The surface that matters here is a mostly greasy patch on a small helical protein, edged by a few acidic side chains. It belongs to a bacterial carrier domain, part of a family that carries chemical intermediates between enzymes on a flexible arm. The binder covering the patch is a nanobody, a single antibody domain that makes contact mainly through three loops, CDR1, CDR2 and CDR3. No binder described here has been made or tested; the structures and the effects on binding alike are computed predictions.

Target, carrier domain: MPDSTKLEHRIAALFSDKLNVQVPSLETDLIETGLVDSLTFVEFLAHLEQDFAIHVSLEDLEIDHFRTITSIAAFVATKSHNGIRASARK

Starting nanobody: DVQLVESGGGLVQPGGSLRLSCAASESISGIAALAWYRQGPGEQRELVAVILNGGRRLYADSVKGRFTISRDNAKNMVYLLMSNLRPEDTAVYYCNRLYSGPWGQGTQVTVSS

Co-folded model of the target and the binder:
């Protein structure tokens, strides 16, 4: 069983602890609520890449990947499983 | 919402260059991510380039090394400099906030000999 629940909580903590953004729930629509515009998005992506050892390309920025914390967690799980970025070896 | 109006499209030969402009109705300095999209005939709209409020730029693999996105927050402008254009770059190009609508009319780019 993938640990998507653990990933969801880690990503929620990233929003609250690193970005000072309180996201009300894991299913909150970050795009419709405008919370995505509240972010320093470059910092969000940098923390995501660093904390989960992944690389985000433009194709990865599809709206379905970043609409909710749940979607972001599923995306991170896919990227980590495929080993697309091996930055952890550095 | 900020309205974004695209311009600068046209007919260009393969290998040519073109600069697209996007004029915003309000300040863009607080917008986290601005993007250029394109839609070719019979295709879905696709993301081409993104520029983030920290200056990081991301490009589709098909345009990497040929296209450059930039933003000028003081002038409320976003640009797409396209070089070494190919027939497959033919599309209507749209500027918008990443993940946002509504869409403008776009600006047509046609690469044809």
């Amino acid at each position: 069983m993938p640990d998507s629940t653990k990933l969801e909580h880690r990503i929620a903590a990233l929003f609250s602890d690193k970005l000072n953004v309180q996201v009300p729930s894991l299913e909150t629509d970050l795009i419709e609520t405008g919370l995505v515009d509240s972010l320093t998005f470059v910092e969000f992506l940098a923390h995501l890449e660093q904390d989960f050892a992944i690389h985000v390309s433009l194709e990865d920025l599809e709206i379905d990947h970043f609409r909710t914390i749940t979607s972001i967690a599923a995306f991170v799980a896919t990227k980590s499983h495929n080993g697309i970025r091996a930055s952890a070896r550095k | 919402d900020v309205q974004l109006v695209e311009s600068g499209g046209g007919l260009v030969q393969p290998g040519g260059s073109l600069r697209l402009s996007c004029a915003a109705s309000e300040s863009i300095s607080g917008i986290a991510a601005l993007a250029w999209y394109r839609q070719g005939p019979g295709e879905q709209r696709e993301l081409v380039a993104v520029i983030l409020n920290g200056g990081r730029r991301l490009y589709a693999d098909s345009v990497k090394g040929r296209f450059t996105i930039s933003r000028d927050n003081a002038k409320n402008m976003v640009y797409l400099l396209m070089s070494n254009l190919r027939p497959e770059d033919t599309a209507v190009y749209y500027c918008n906030r990443l993940y946002s609508g509504p869409w403008g009319q776009g600006t047509q780019v046609t690469v044809s000999s």

Both chains are numbered sequentially from their first residue, so the nanobody numbers do not follow an antibody scheme. On the target, helices supply Ile31, Ser38, Leu39, Phe41, Val42, Leu45, Leu58, Ile63 and Phe66, with Glu49 and Glu59 as acidic neighbours. Loops add His55, Val56, Ser57, Leu61 and Glu62.

In the starting model, the binder's Tyr99 (CDR3) sits among target Ile31, Leu61, Ile63 and Phe66, and its side chain hydrogen-bonds to the backbone of Leu61. Binder Leu52 (CDR2) covers target Phe41 and Val42, while Val50 and Leu58 (CDR2) and Leu47 (framework) cover Leu58 and Leu61. Binder Arg56 pairs with target Glu49, and Arg97 with target Asp37. This design is the first baseline; each variant is compared with the best-ranked design so far.

### Variant 1: p.Ala33Gly/p.Leu52Tyr/p.Tyr59Asn/p.Tyr99Arg

Together, p.Ala33Gly in CDR1, p.Leu52Tyr and p.Tyr59Asn in CDR2, and p.Tyr99Arg in CDR3 underperform the baseline in silico by a large margin. Before the change, Tyr99 fills the greasy site around target Leu61, Leu52 covers Phe41 and Val42, and Ala33 and Tyr59 make only light contacts. Afterwards the model cannot place the binder reliably, so there are no new contacts to read. A charged Arg99 probably suits nonpolar surroundings poorly, but with four mutations at once the blame cannot be assigned. The baseline stays.

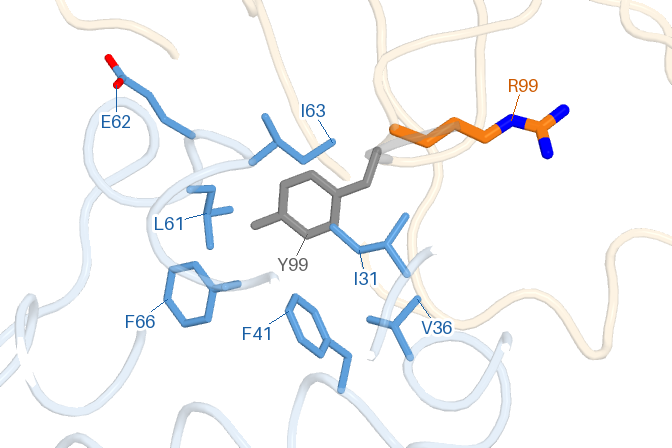
Close-up of p.Tyr99Arg laid onto the earlier design's pose, with the old side chain in gray, the new one in orange and target residues, including Ile31, Phe41, Leu61, Ile63 and Phe66, in blue. These views use one predicted model apiece and draw its polar contacts as dashes; the text follows the consensus of the predictions, so the two can differ.

### Variant 2: p.Asn53Glu

The CDR2 mutation p.Asn53Glu leaves the ranking about where it was. Asn53 has no steady partner on the target, and Glu53 only grazes target Leu39 and Val42. Nearby, the binder's Leu52 loses its packing against Val42. A negative charge has little to gain from two nonpolar side chains, which may be why the mutation brings no benefit. The baseline is unchanged.

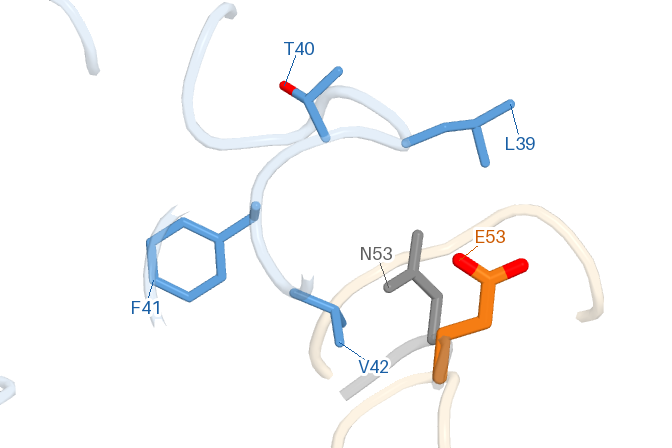
Close-up of p.Asn53Glu near target Leu39, Thr40, Phe41 and Val42.

### Variant 3: p.Val50Ala

With p.Val50Ala, also in CDR2, the modelled interface deteriorates. Val50 rests against target Leu61, near the middle of the greasy patch; for Ala50, no contact can be assigned with confidence. Alanine is nonpolar too, but smaller, so the likely cost is lost contact area against Leu61. The baseline keeps Val50.

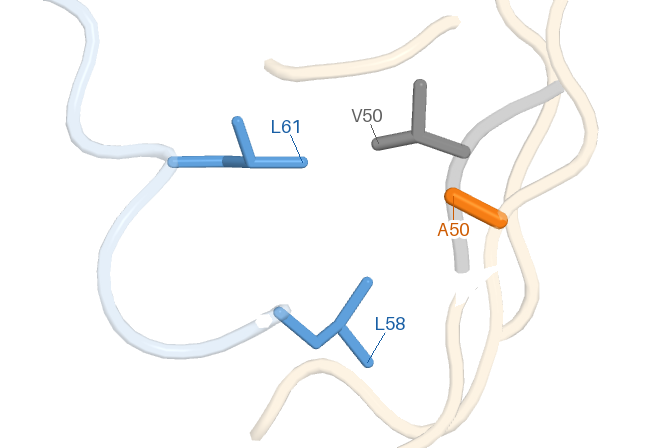
Close-up of p.Val50Ala beside target Leu58 and Leu61.

### Variant 4: p.Tyr99Trp

The CDR3 mutation p.Tyr99Trp is predicted to strengthen binding, and it becomes the new baseline. Trp99 keeps what Tyr99 had: packing against target Ile31, Leu61, Ile63 and Phe66, plus a side-chain hydrogen bond to the backbone of Leu61. It also reaches target Phe41 and Glu62. The binder's Leu52 loses its contact with Val42, a loss that does not cancel the gain. The plausible reason is size: tryptophan offers a larger aromatic surface to a largely nonpolar site while keeping a group that can hydrogen-bond.

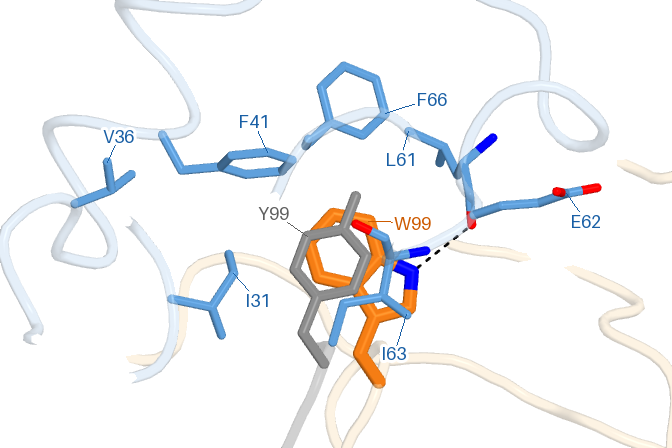
Close-up of p.Tyr99Trp among target Ile31, Phe41, Leu61, Glu62, Ile63 and Phe66.

### Variant 5: p.Ala32Gly

Replacing a CDR1 alanine, p.Ala32Gly ranks higher than the baseline and takes its place. Ala32 rests its small side chain against target Ser38. Gly32 has no side chain to offer, but its backbone now hydrogen-bonds to Ser38, and the binder's Leu52 regains its contact with Val42. Perhaps glycine, being the smallest and most flexible residue, lets the loop settle more comfortably against the target.

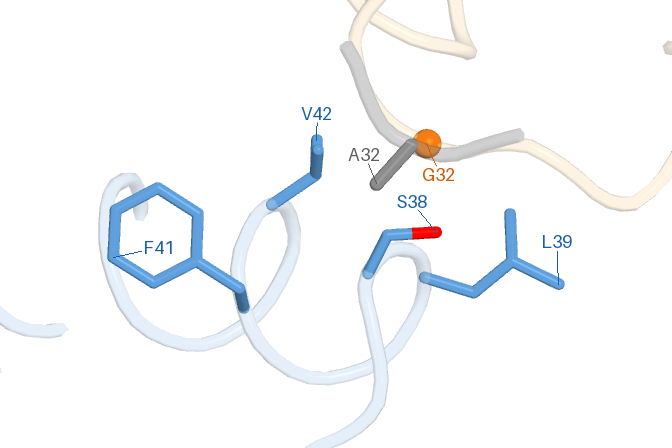
Close-up of p.Ala32Gly near target Ser38, Leu39, Phe41 and Val42.

### Variant 6: p.Leu98Gly

In CDR3, p.Leu98Gly is far inferior by the score. Leu98, next to Trp99, only skims target Phe41 and Leu61, yet once it becomes Gly98 the model no longer gives a dependable placement. Such light contacts do not obviously account for so large a drop. Losing a nonpolar side chain in a greasy setting is one likely contribution. The baseline retains Leu98.

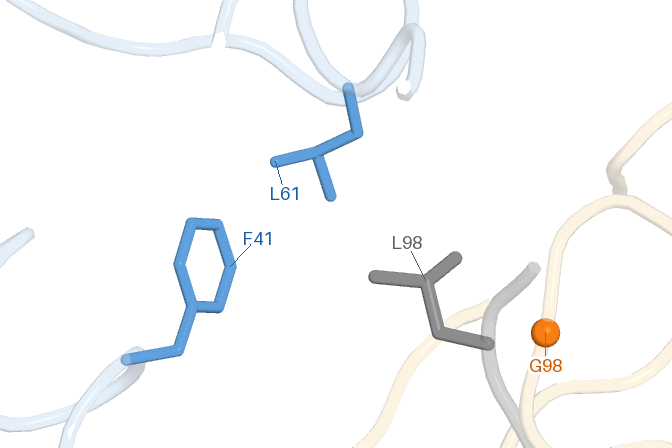
Close-up of p.Leu98Gly laid onto the earlier design's pose, near target Phe41 and Leu61.

### Variant 7: p.Leu98Asn

At the same CDR3 position, p.Leu98Asn also ranks far lower than the baseline. Leu98's light contacts with target Phe41 and Leu61 are again replaced by no reliable contact. Asparagine is close to leucine in size but polar, so bulk alone does not seem to be enough; nonpolar character probably matters here too. Leu98 remains in the baseline.

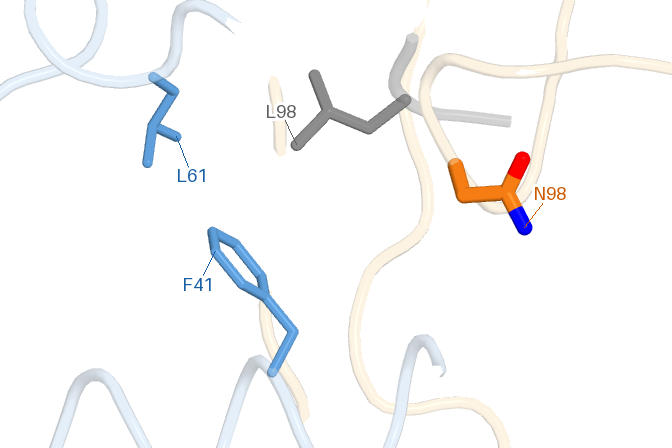
Close-up of p.Leu98Asn near target Phe41 and Leu61.

### Variant 8: p.Gly32Arg

Back in CDR1, p.Gly32Arg is predicted to weaken binding severely. The backbone hydrogen bond from Gly32 to target Ser38 disappears, and the long Arg32 side chain lies against target Asp37 and Phe41 instead. Elsewhere, the binder's Leu52 gains contact with Phe41, while Asn53 loses Leu39. Contacts are therefore exchanged rather than simply lost, and a basic residue beside an acidic one does not rescue the result. The likeliest problem is bulk where the loop lies close to the target. The baseline keeps Gly32.

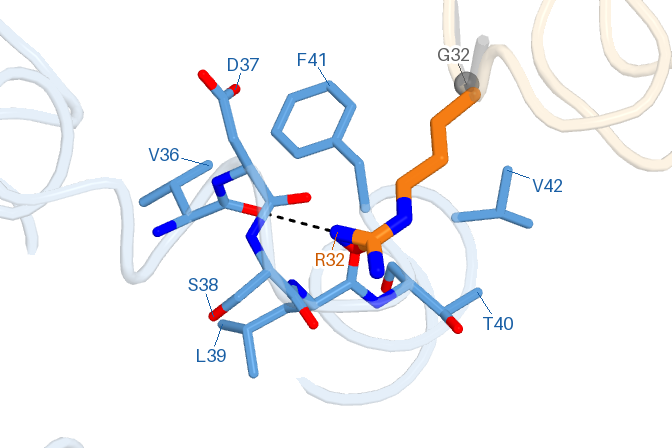
Close-up of p.Gly32Arg near target Asp37, Ser38, Leu39 and Phe41.

### Variant 9: p.Ile31Leu

One residue earlier in CDR1, p.Ile31Leu underperforms heavily in silico. Ile31 lightly meets target Ser38 and Leu39; Leu31 keeps only the touch on Ser38, and the binder's Asn53 loses its packing against Leu39. These are small changes beside a large drop, and the two side chains are equal in size and similarly nonpolar. The contacts do not explain the result. Ile31 stays in the baseline.

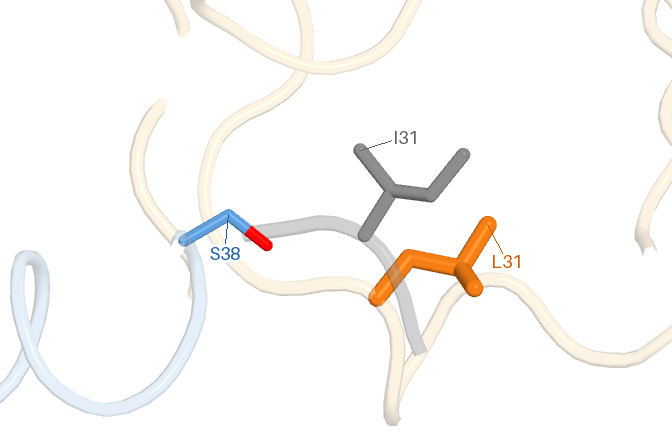
Close-up of p.Ile31Leu near target Ser38.

### Variant 10: p.Ala33Ile

With p.Ala33Ile, again in CDR1, the modelled interface improves, and this variant becomes the baseline. Ala33 merely brushes target Ser38, whereas Ile33 packs against Phe41 and Val42. That fits simple chemistry: a larger nonpolar side chain can cover more of a nonpolar surface.

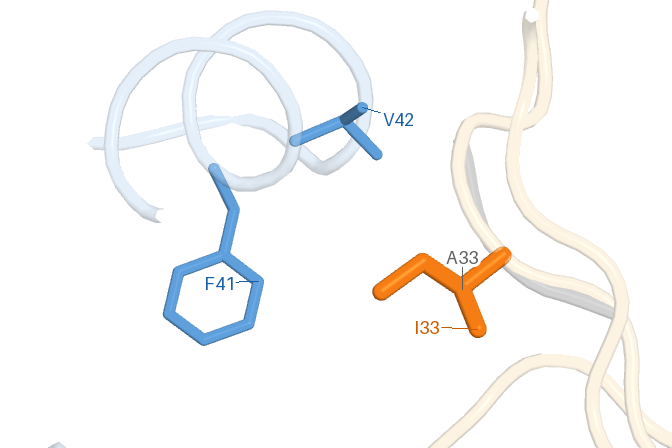
Close-up of p.Ala33Ile against target Phe41 and Val42.

### Variant 11: p.Ile33Leu/p.Leu52Phe/p.Asn53Ser/p.Gly54Asn

Combining p.Ile33Leu in CDR1 with p.Leu52Phe, p.Asn53Ser and p.Gly54Asn in CDR2 gives a variant that outperforms the baseline in silico and replaces it. Leu33 holds the same target residues as Ile33, Phe41 and Val42. Phe52 keeps Val42 and extends to Leu45, and Asn54 gains packing against Val42, where Gly54 had no steady contact. Ser53 touches Leu39 and Val42 only lightly, a looser arrangement than Asn53 had with Leu39.

Around them, the binder's Leu58 and Leu98 now pack against target Leu61, while Val50 loses Leu58 and the backbone hydrogen bond from Asp61 to Glu59 is gone. Broader nonpolar coverage is a reasonable explanation, but the credit belongs to the set, not to any one mutation.

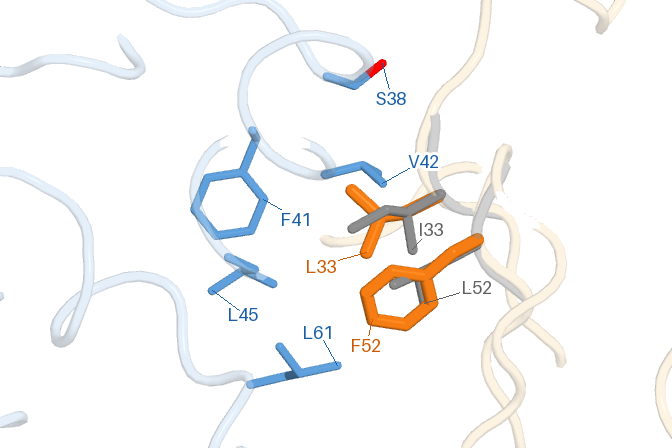
Close-up of p.Ile33Leu/p.Leu52Phe near target Ser38, Phe41, Val42, Leu45 and Leu61.

### Variant 12: p.Gly30Tyr

At the CDR1 position p.Gly30Tyr, the score hardly moves. Gly30 brushes target Ser38 and Leu39, and Tyr30 does the same despite its much larger side chain. The added ring apparently finds no firm partner, which would fit the flat result. The baseline stays with Gly30.

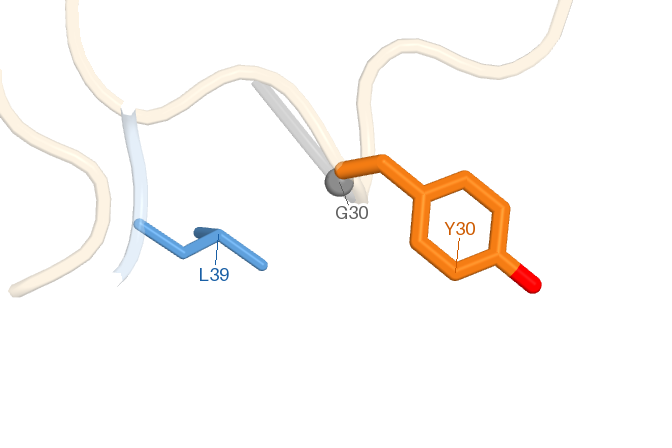
Close-up of p.Gly30Tyr near target Leu39.

### Variant 13: p.Gly30Ile/p.Leu33Phe/p.Leu58Gln/p.Tyr59Arg

Joining p.Gly30Ile and p.Leu33Phe in CDR1 to p.Leu58Gln and p.Tyr59Arg in CDR2 produces a variant that is inferior by the score. Some contacts increase: Phe33 adds target Ser38 and Leu45 to Phe41 and Val42, and the Gln58 side chain hydrogen-bonds to the backbones of Val56 and Leu58 while packing against Ser57 and Leu58.

Others shrink. Residue 58 gives up Leu61, Val50 does too, and Arg59 grazes only Leu58, where Tyr59 also reached Glu59. Phe52 gains Leu61, and Ile30 touches what Gly30 did. Placing polar Gln58 where leucine met a greasy surface may be costly, but the mutations are not separated. The baseline is kept.

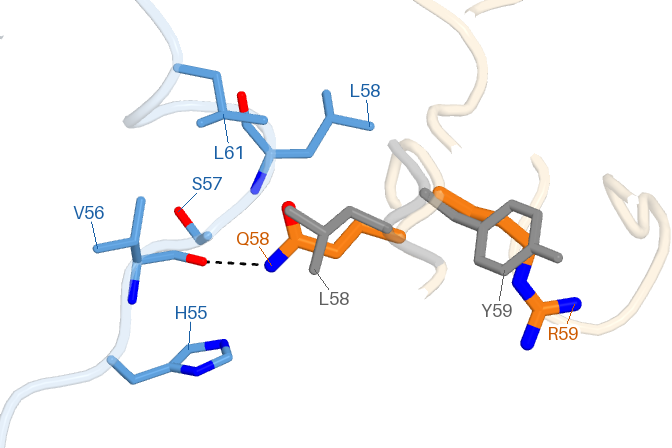
Close-up of p.Leu58Gln/p.Tyr59Arg near target His55, Val56, Ser57, Leu58 and Leu61.

### Variant 14: p.Leu33Ser

Changing CDR1 by p.Leu33Ser is predicted to weaken binding. Leu33 packs against target Phe41 and Val42; Ser33 only skims them, along with Ser38. The binder's Leu98 also loses Leu61, though Asp61 recovers its backbone hydrogen bond to Glu59. Serine is small and polar, so it probably covers this nonpolar surface less well. Leu33 remains in the baseline.

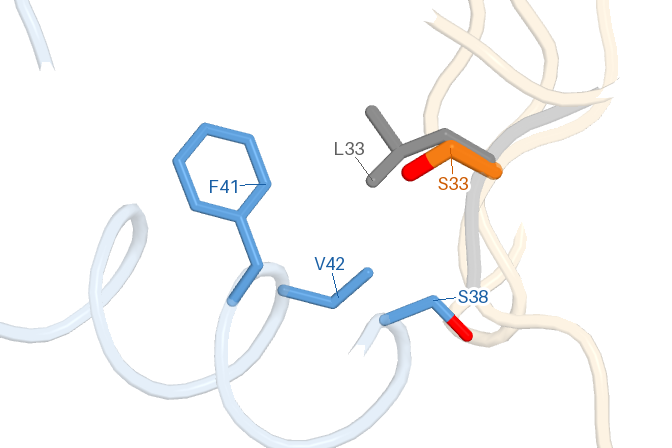
Close-up of p.Leu33Ser near target Ser38, Phe41 and Val42.

### Variant 15: p.Ser29Val/p.Gly32Met/p.Leu58Trp/p.Tyr59Phe

The combination of p.Ser29Val and p.Gly32Met in CDR1 with p.Leu58Trp and p.Tyr59Phe in CDR2 ranks far lower than the baseline. In the baseline, Gly32 makes its backbone hydrogen bond to target Ser38, Leu58 packs against Leu58 and Leu61, and Ser29 and Tyr59 contribute light touches. None of these positions has a trustworthy contact in the new model. Bulky Met32 may crowd the loop, as Arg32 appears to, but the other three mutations could share the blame. The baseline does not change.

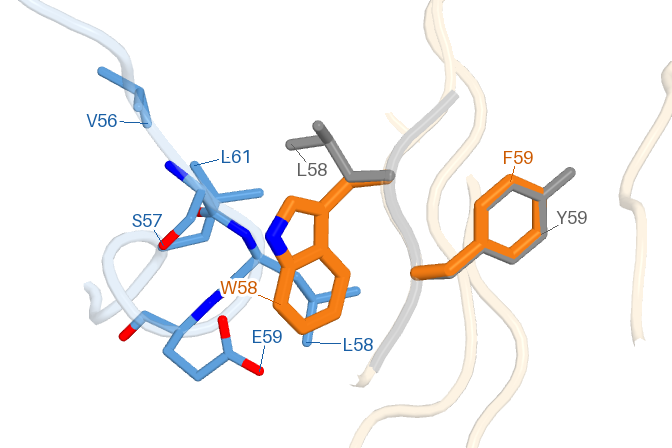
Close-up of p.Leu58Trp/p.Tyr59Phe laid onto the earlier design's pose, near target Val56, Ser57, Leu58, Glu59 and Leu61.

### Variant 16: p.Gly32Ala

Restoring the original CDR1 residue through p.Gly32Ala makes the modelled interface deteriorate sharply. Ala32 keeps the backbone hydrogen bond to target Ser38 and even adds packing against Ser38 and Leu39, while Trp99 loses Ile31. The contact changes alone do not explain so large a fall. Even one extra methyl group may be unwelcome here, in line with the earlier results at this position. Gly32 stays.

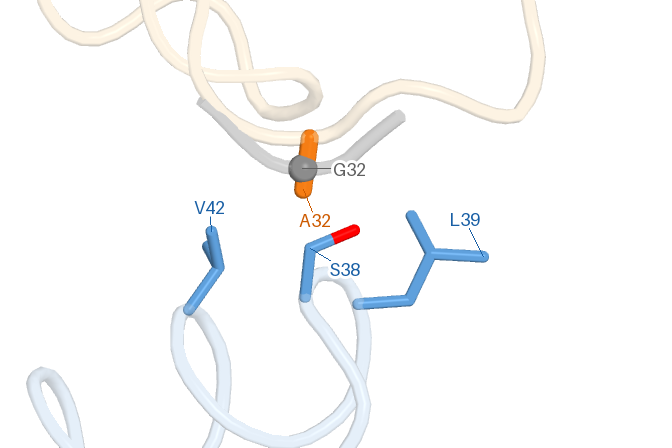
Close-up of p.Gly32Ala near target Ser38, Leu39 and Val42.

### The best design and what the target wants

The highest-ranked design is Variant 11, which is predicted to be far better than the starting nanobody. It differs from the start by p.Ala32Gly/p.Ala33Leu/p.Leu52Phe/p.Asn53Ser/p.Gly54Asn/p.Tyr99Trp.

Best design: DVQLVESGGGLVQPGGSLRLSCAASESISGIGLLAWYRQGPGEQRELVAVIFSNGRRLYADSVKGRFTISRDNAKNMVYLLMSNLRPEDTAVYYCNRLWSGPWGQGTQVTVSS

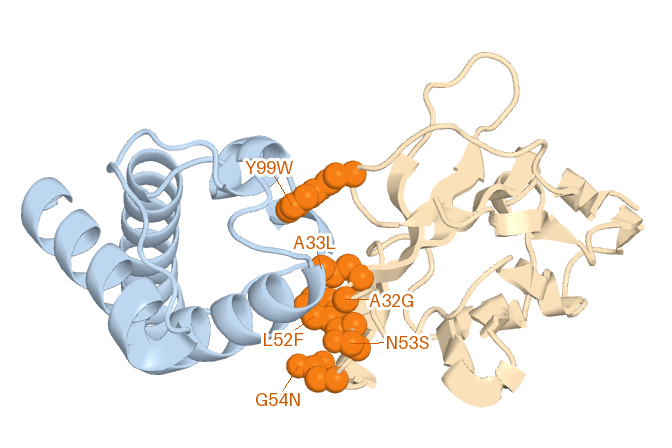
The whole final complex, with the target in pale blue, the binder in pale orange and the side chains that differ from the start shown as orange spheres.

The predictions favor a binder that presents a broad nonpolar face to this target. Position 99 carries the centre of it: a large aromatic side chain that can also hydrogen-bond, with tryptophan ahead of tyrosine, suits the site formed by target Ile31, Phe41, Leu61, Ile63 and Phe66. Arginine there appears only in a failed combination, so the warning against charge is reasonable but unproven.

Beside it, position 98 favors leucine over glycine or asparagine, and position 50 favors valine over alanine. Position 33 wants a sizeable nonpolar side chain against target Phe41 and Val42: isoleucine improves on alanine, and serine falls below leucine. Whether leucine beats isoleucine, or phenylalanine could serve, is unresolved because those changes came in groups. The same caution applies to Phe52 and Asn54, which belong to a successful set, and to Leu58, whose replacements appear only in unsuccessful ones.

Position 32 asks for the opposite of bulk. Glycine is favored over alanine and arginine, and methionine was part of a failed group. Isoleucine at position 31 is worth keeping, though its contacts do not show why. Positions 30 and 53 look more tolerant, since one mutation tested alone at each changed little.

At the rim, the final model pairs the binder's Arg56 with target Glu49 and also hydrogen-bonds its side chain to the backbone of Val56. That fits the charges, but no variant tests it. The binder's Asp61 lies near target Glu59, a pairing of like charges that could be a weakness and is also untested.

The main things to avoid are trimming or polar replacement of the central nonpolar side chains, and added bulk at position 32. Counting contacts is not enough, either: some variants gain them and still rank lower.